A binder for this site on the IPExxxVDY family protein from Flavobacterium faced a mixed chemical problem. The helices and loops there displayed greasy side chains beside charged and polar groups, and covering the former risked stripping water from the latter without offering a hydrogen bond in return.

Target sequence: MKNLFRQKRTTVNTIELIDYPSNSLGFHLGQYLFKKGFNPCTILEKEDIYRLLITKDTSVKEQFGMYFYLFGNGDASFDTLSEMLVGLLAYPFDIKHFCNQYKAGKNALRFYDLDHYKMLHLPLDRIKDTFLIR

Starting nanobody: QVQLQESGGGLVQAGGSLRLSCVASGRSISTNLVVWFRQAPGKERKFVAAIFNGSTGYAESVKGRFTISRDNAKNTVHLQMNSLKPEDTAVYYCHSVDFDRREKYWGKGTQVTVSS

This is the structural model for those sequences.
Amino acid sequence: MKNLFRQKRTTVNTIELIDYPSNSLGFHLGQYLFKKGFNPCTILEKEDIYRLLITKDTSVKEQFGMYFYLFGNGDASFDTLSEMLVGLLAYPFDIKHFCNQYKAGKNALRFYDLDHYKMLHLPLDRIKDTFLIR
Amino acid sequence: QVQLQESGGGLVQAGGSLRLSCVASGRSISTNLVVWFRQAPGKERKFVAAIFNGSTGYAESVKGRFTISRDNAKNTVHLQMNSLKPEDTAVYYCHSVDFDRREKYWGKGTQVTVSS
Repeated sequence: MKNLFRQKRTTVNTIELIDYPSNSLGFHLGQYLFKKGFNPCTILEKEDIYRLLITKDTSVKEQFGMYFYLFGNGDASFDTLSEMLVGLLAYPFDIKHFCNQYKAGKNALRFYDLDHYKMLHLPLDRIKDTFLIR
Repeated sequence: QVQLQESGGGLVQAGGSLRLSCVASGRSISTNLVVWFRQAPGKERKFVAAIFNGSTGYAESVKGRFTISRDNAKNTVHLQMNSLKPEDTAVYYCHSVDFDRREKYWGKGTQVTVSS
């Protein structure tokens, strides 16, 4: 009962995110979204949360690496596996990077399937430390 | 520290215009996100307009009627409000966000009343 009802989200936009504490996941997501492209009505999506937690930059290679990370963390969804395959085809000489991302995700504690919208008020550094996200 | 002071509110007839100002003292807010919010009695604070790095955004209810602008020489942000309606009646708040310093500041608000 709990996860089904709690995963039905109201949308959260970038203006609402800046009201979170300055060291929080929410405030960092707001900053990320405003710097990605100014739009005060941009809606936070779960992929933005993963990109903030996992990737080092906005490159396409890092985006594909993120799916290897998520797979290592336990996300074996069709979307994740499909993006991993596309990444291997697009960047065949970067398999070492992708393998390293997989290992990092496996070494992190499982977080991919949590309700991250309930974590927006928590300090970002503390979230990363708690789940061993490196 | 930054302090924000709003001005320019008052009573105006429907269809009239007002120009709000938010003057910052202390540090420059030229690179900050600056947002106008409004709060009608008994309602939640709502987004009105924002300016960041020369880009502007507006709530749908005010598009085409309100214009946000920045005067960096005076460390001031303006909200030009035209074609005012009674539903625009609210306390208007200026909010400044410095992403680099992770600091946020609120003004004390200015009352805007639009009579029919």

All structures and effects were computed, and none was measured by experiment. Residues were numbered sequentially along each chain, rather than by an antibody scheme. Each design was compared with the parent sequence, the best up to that point, and every edit was in the binder.

L33Y+D100Q was predicted to be strongly deleterious. Leu33, in CDR1, had rested against target Ile18 and Phe34, while Asp100, in CDR3, only grazed target Lys35. The edits added bulk and removed a charge, but no reliable complex emerged to explain the loss.

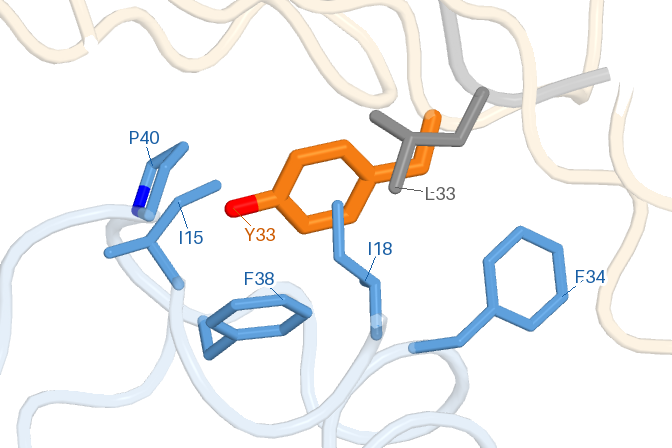
L33Y near target Ile18, Phe34 and Phe38, with the old side chain gray, the new one orange and target residues blue. Dashes in these pictures mark polar contacts in a single prediction; the discussion ignores those that don't recur across predictions.

With L33Q+F99L, predicted affinity decreased sharply. Gln33 kept the leucine's partners and reached target Phe38, but put a polar amide among hydrocarbons. In CDR3, Phe99 had spanned target Ile18, Phe27, Gly30, Gln31 and Phe34; the smaller leucine retained only Phe27 and Gln31, adding a backbone hydrogen bond to the latter. Either edit could have been costly.

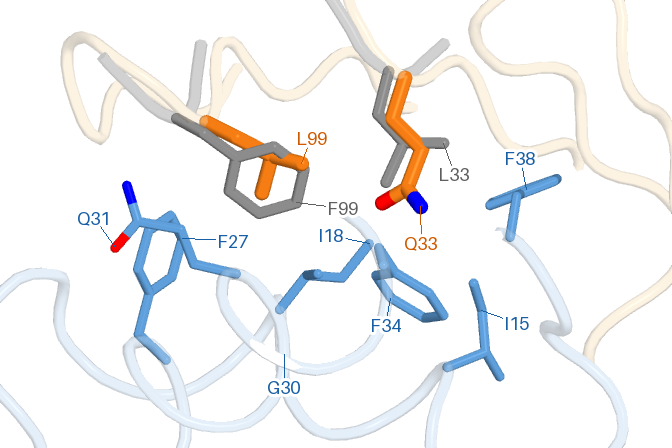
L33Q and F99L with target Ile18, Phe27, Gln31 and Phe34.

R102P, in CDR3, was predicted to boost binding. Proline gave up the arginine's hydrogen bonds to target Ser22 and His28 but still lay against Ser22 and Phe27. Meanwhile, binder Leu33 reached target Phe38, and the Phe99 backbone bonded to target Gln31. Proline restricts backbone rotation, so it may have steadied the loop. This design became the parent sequence.

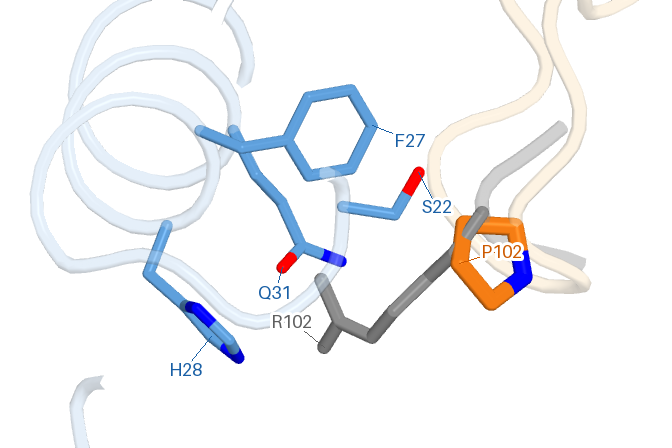
R102P beside target Ser22, Phe27 and His28.

S55R+F99L was much less likely to bind, by the model. Arg55, in CDR2, touched target Phe38 as serine had. Leu99 shifted toward target Lys35, leaving Ile18, Phe27 and Gly30, while binder Phe52 lost target Phe34 and Lys35. New backbone bonds to target Gln31 apparently could not compensate.

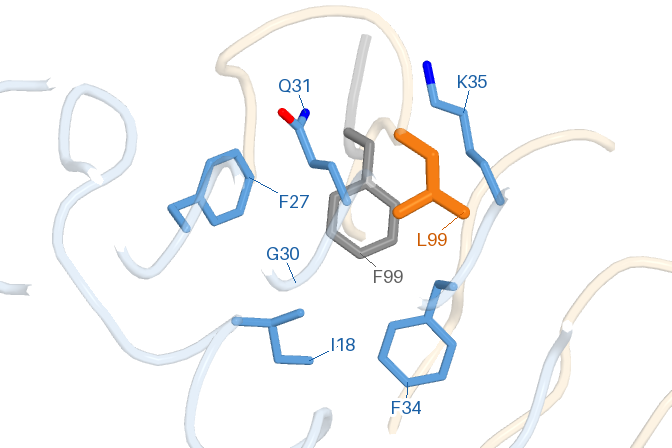
F99L among target Ile18, Phe27, Gln31, Phe34 and Lys35.

L33D+V97L was predicted to diminish binding greatly. Leu33 had met target Ile18, Phe34 and Phe38, and Val97, in CDR3, had met Ile18 and Phe27. Burying a carboxylate or crowding the valine's space could each be unfavorable, but the variant's placement was too uncertain to tell.

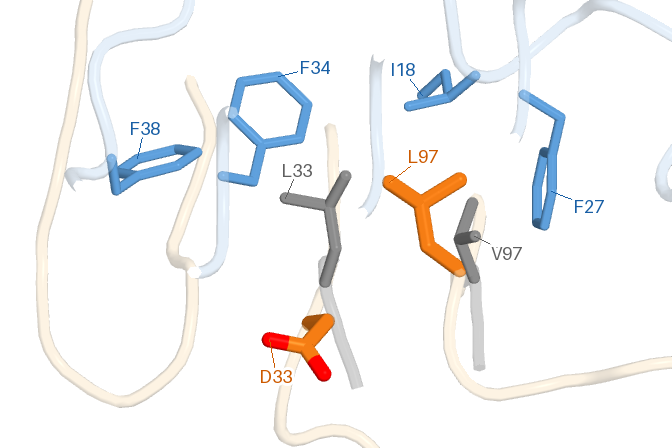
L33D and V97L laid onto the earlier design's pose, with target Ile18, Phe27, Phe34 and Phe38.

Predicted affinity also fell steeply for V35M+D98I. Val35, in CDR1, had contacted target Ile15, whereas Asp98, in CDR3, merely brushed target Phe27. Both replacements offered more hydrocarbon, yet no dependable pose resulted, leaving the cause open.

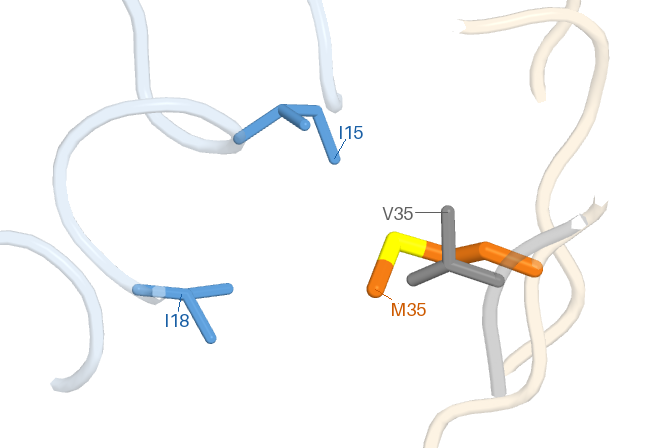
V35M near target Ile15 and Ile18.

For V35L+K104M, the prediction was strongly deleterious. Leu35 exchanged target Ile15 for Ile18. In CDR3, Lys104 had donated hydrogen bonds to the backbone of target Ile18 and Tyr20 while lying against Phe27. Methionine, lacking an ammonium group, preserved only the Phe27 contact, a plausible contributor to the loss.

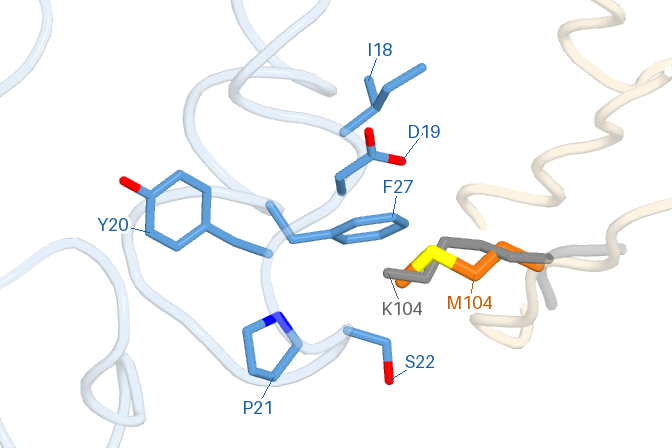
K104M beside target Ile18, Tyr20 and Phe27.

F52R+S55R decreased predicted affinity. Phe52, in CDR2, had covered target Phe34, Lys35 and Phe38, but both arginines touched only Phe38. Binder Val97 and Phe99 also lost hydrophobic contacts. Two cations may have been poorly suited to an aromatic patch bordered by a lysine.

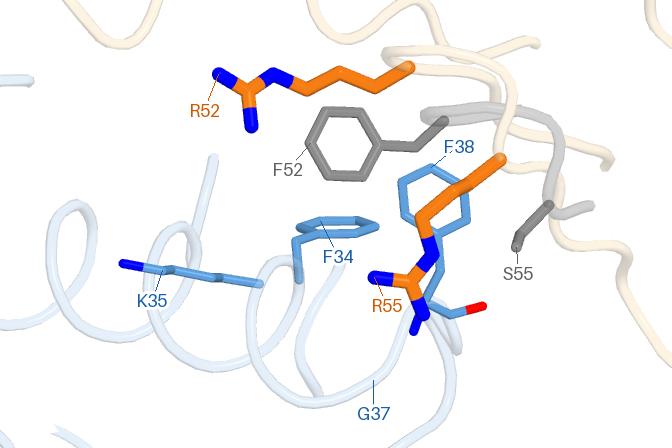
F52R and S55R with target Phe34, Lys35 and Phe38.

The model made F52M+F99T far less likely to bind. Met52 kept target Phe34 and Phe38 but lost Lys35. Small, polar Thr99 only skimmed target Gln31 and Lys35, abandoning the broad surface beneath the former ring. Lost nonpolar coverage was a likely cause, though the edits were not separated.

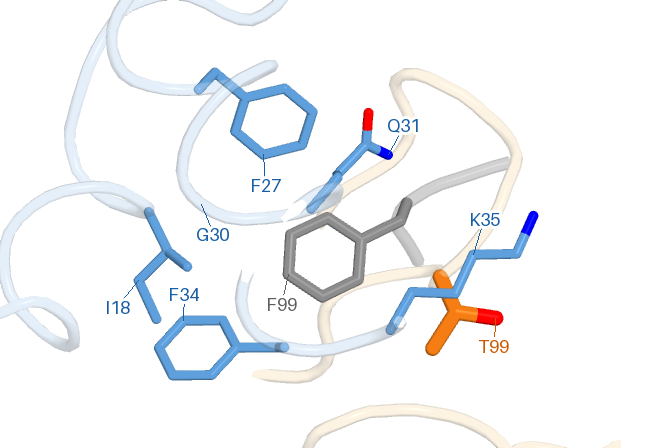
F99T with target Ile18, Phe27, Gln31 and Lys35.

F52I+H95T brought a large decrease in predicted affinity. It replaced the ring over target Phe34, Lys35 and Phe38, along with the CDR3 histidine that hydrogen-bonded to target Asp19. Shorter, branched side chains might have reached neither site well, but the model could not place this binder reliably.

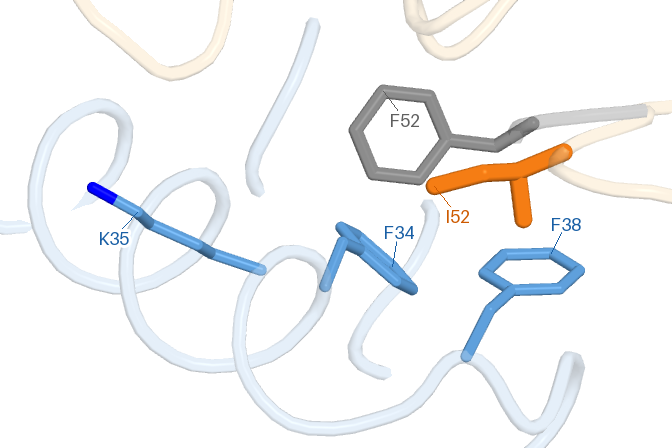
F52I near target Phe34, Lys35 and Phe38.

P102L was predicted to be deleterious. Leucine kept target Phe27 and restored the backbone hydrogen bond to Ser22, but no longer nestled against that serine. Arginine and leucine had both made this bond and both trailed proline, suggesting that shape or rigidity mattered more.

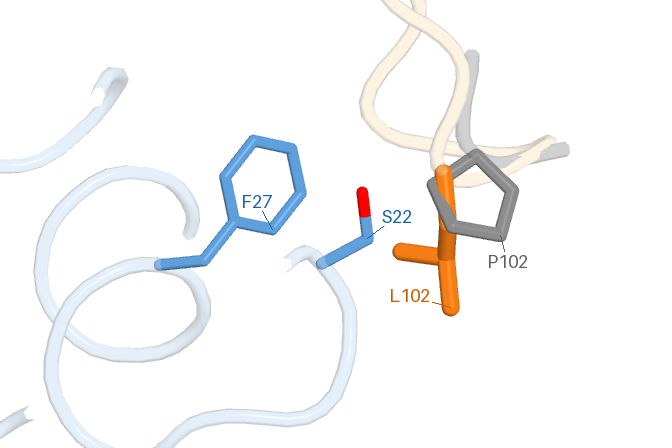
P102L beside target Ser22 and Phe27.

Predicted affinity increased with V34T+N53G. Neither position, in CDR1 and CDR2 respectively, touched the target consistently before or after. Binder His95 gained target Ile18, while Val35 loosened from target Ile15 and Phe99 lost its bond to target Gln31. These shifts did not clearly explain the gain, which may have reflected loop geometry. Both edits entered the parent sequence.

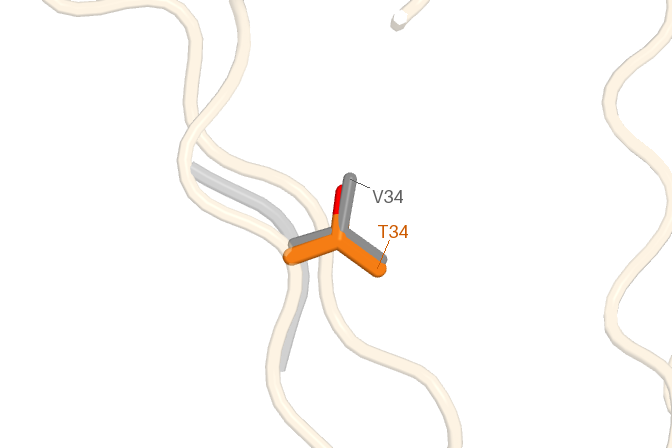
V34T, with no target residue close enough to be drawn.

S55Y+K104W was predicted to diminish binding severely. Large aromatics replaced the serine beside target Phe38 and the lysine bonded to the backbone of target Ile18 and Tyr20. Crowding or lost hydrogen bonds were possible causes, but no trustworthy pose was obtained.

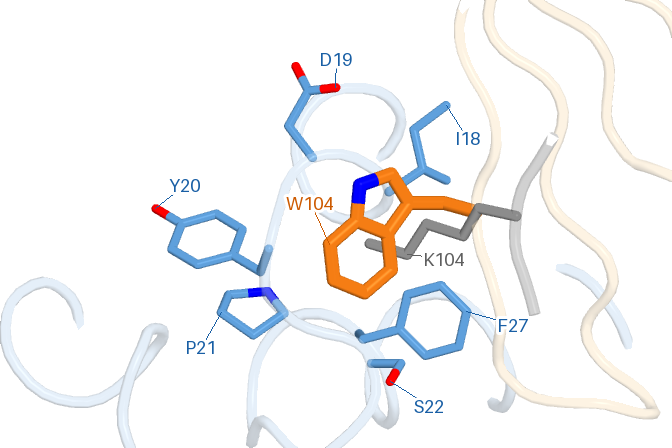
K104W near target Ile18, Tyr20 and Phe27.

V35A+Y58L was predicted to be beneficial. Val35 by then only grazed target Ile15 and Ile18, and alanine made no lasting contact. Position 58, in CDR2, brushed target Cys41 with either side chain. Trimming bulk may have eased the fit, although the contacts offered no explanation. The pair was carried into the parent sequence.

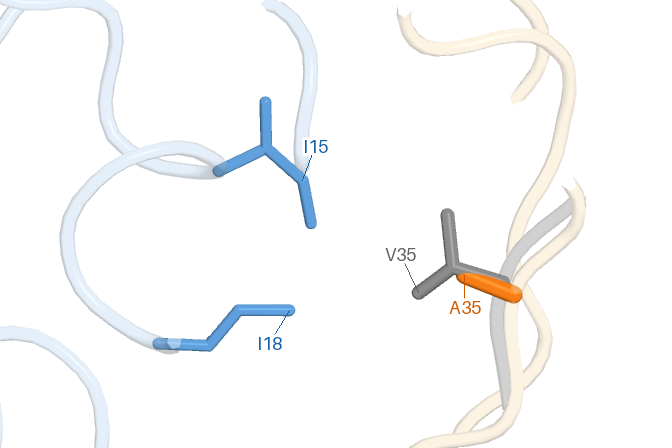
V35A near target Ile15 and Ile18.

K104M alone greatly decreased predicted affinity. Methionine touched target Asp19 and Phe27 but could not bond to the backbone of Ile18 and Tyr20. Hydrogen bonds from binder His95 to target Asp19 and binder Asp100 to target Gln31 also disappeared. The lysine therefore seemed to anchor a wider polar network.

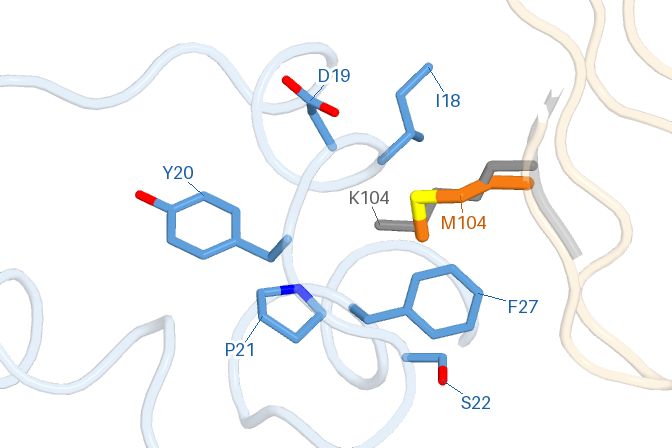
K104M with target Ile18, Asp19, Tyr20 and Phe27.

H95L+F99S was, by the model, much less likely to bind. Leu95 kept target Ile18 but could not hydrogen-bond to Asp19, which instead formed a salt bridge with binder Arg45. Ser99 moved to target Phe34 and Lys35, leaving Ile18, Phe27, Gly30 and Gln31. The rearranged interface apparently failed to replace what the two rings had supplied.

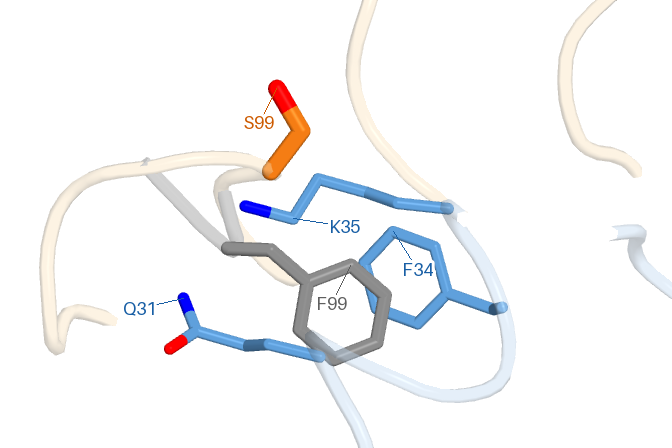
F99S, with the old binder laid onto the new pose, near target Gln31, Phe34 and Lys35.

S55V was predicted to diminish binding. Valine contacted target Gly37 instead of Phe38, and binder Leu33 and Ala50 lost Phe38 too. The branched side chain may have displaced the binder, so that added hydrocarbon yielded less aromatic contact.

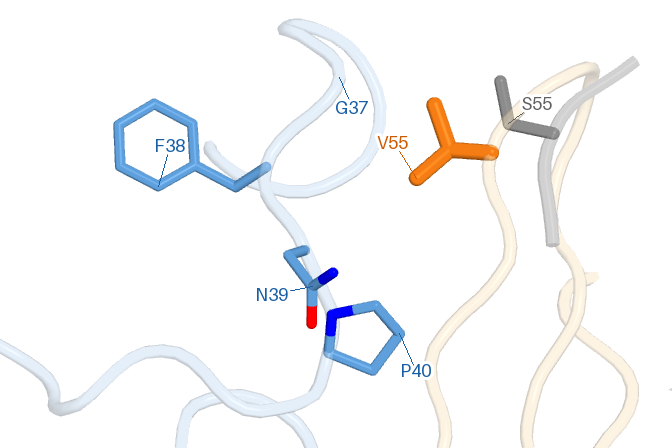
S55V beside target Gly37 and Phe38.

The best design overall carried V34T+V35A+N53G+Y58L+R102P. Its predicted affinity was far above that of the start, and its interface was modelled with confidence.

Final sequence: QVQLQESGGGLVQAGGSLRLSCVASGRSISTNLTAWFRQAPGKERKFVAAIFGGSTGLAESVKGRFTISRDNAKNTVHLQMNSLKPEDTAVYYCHSVDFDRPEKYWGKGTQVTVSS

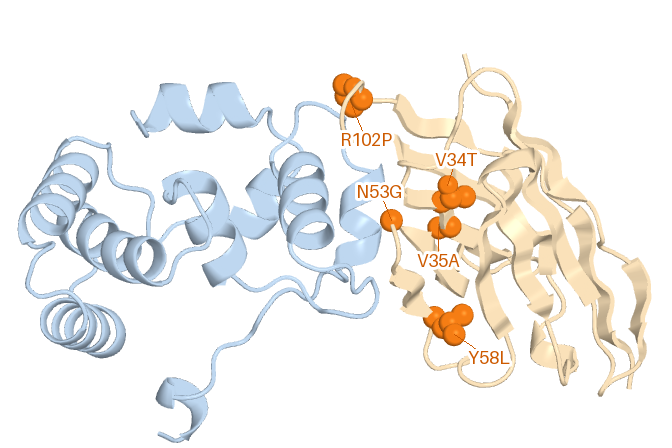
The final complex, with the target pale blue, the binder pale orange and side chains that differ from the start as orange spheres.

The predictions favored a hydrophobic center with precisely placed polar partners. Binder Leu33, Val97 and aromatic Phe99 covered target Ile18 and neighboring phenylalanines, Phe52 covered target Phe34 and Phe38, and framework Phe47 met target Ile15 and Pro40. Every replacement at 33, 52, 97 or 99 fared worse, though always alongside another edit. Around this center, binder His95 bonded to target Asp19, and Asp100 to target Gln31 and Lys35.

Single edits gave the firmest guidance: lysine at binder position 104 for the target backbone, proline at 102 against target Ser22 and Phe27, and small serine at 55 beside target Phe38. Thr34 with Gly53, and Ala35 with Leu58, were favored as pairs in the binder. The predictions argued against shrinking the central rings, putting polar or charged groups on the hydrophobic patch, enlarging positions 35 or 55, and trading hydrogen-bond donors for grease.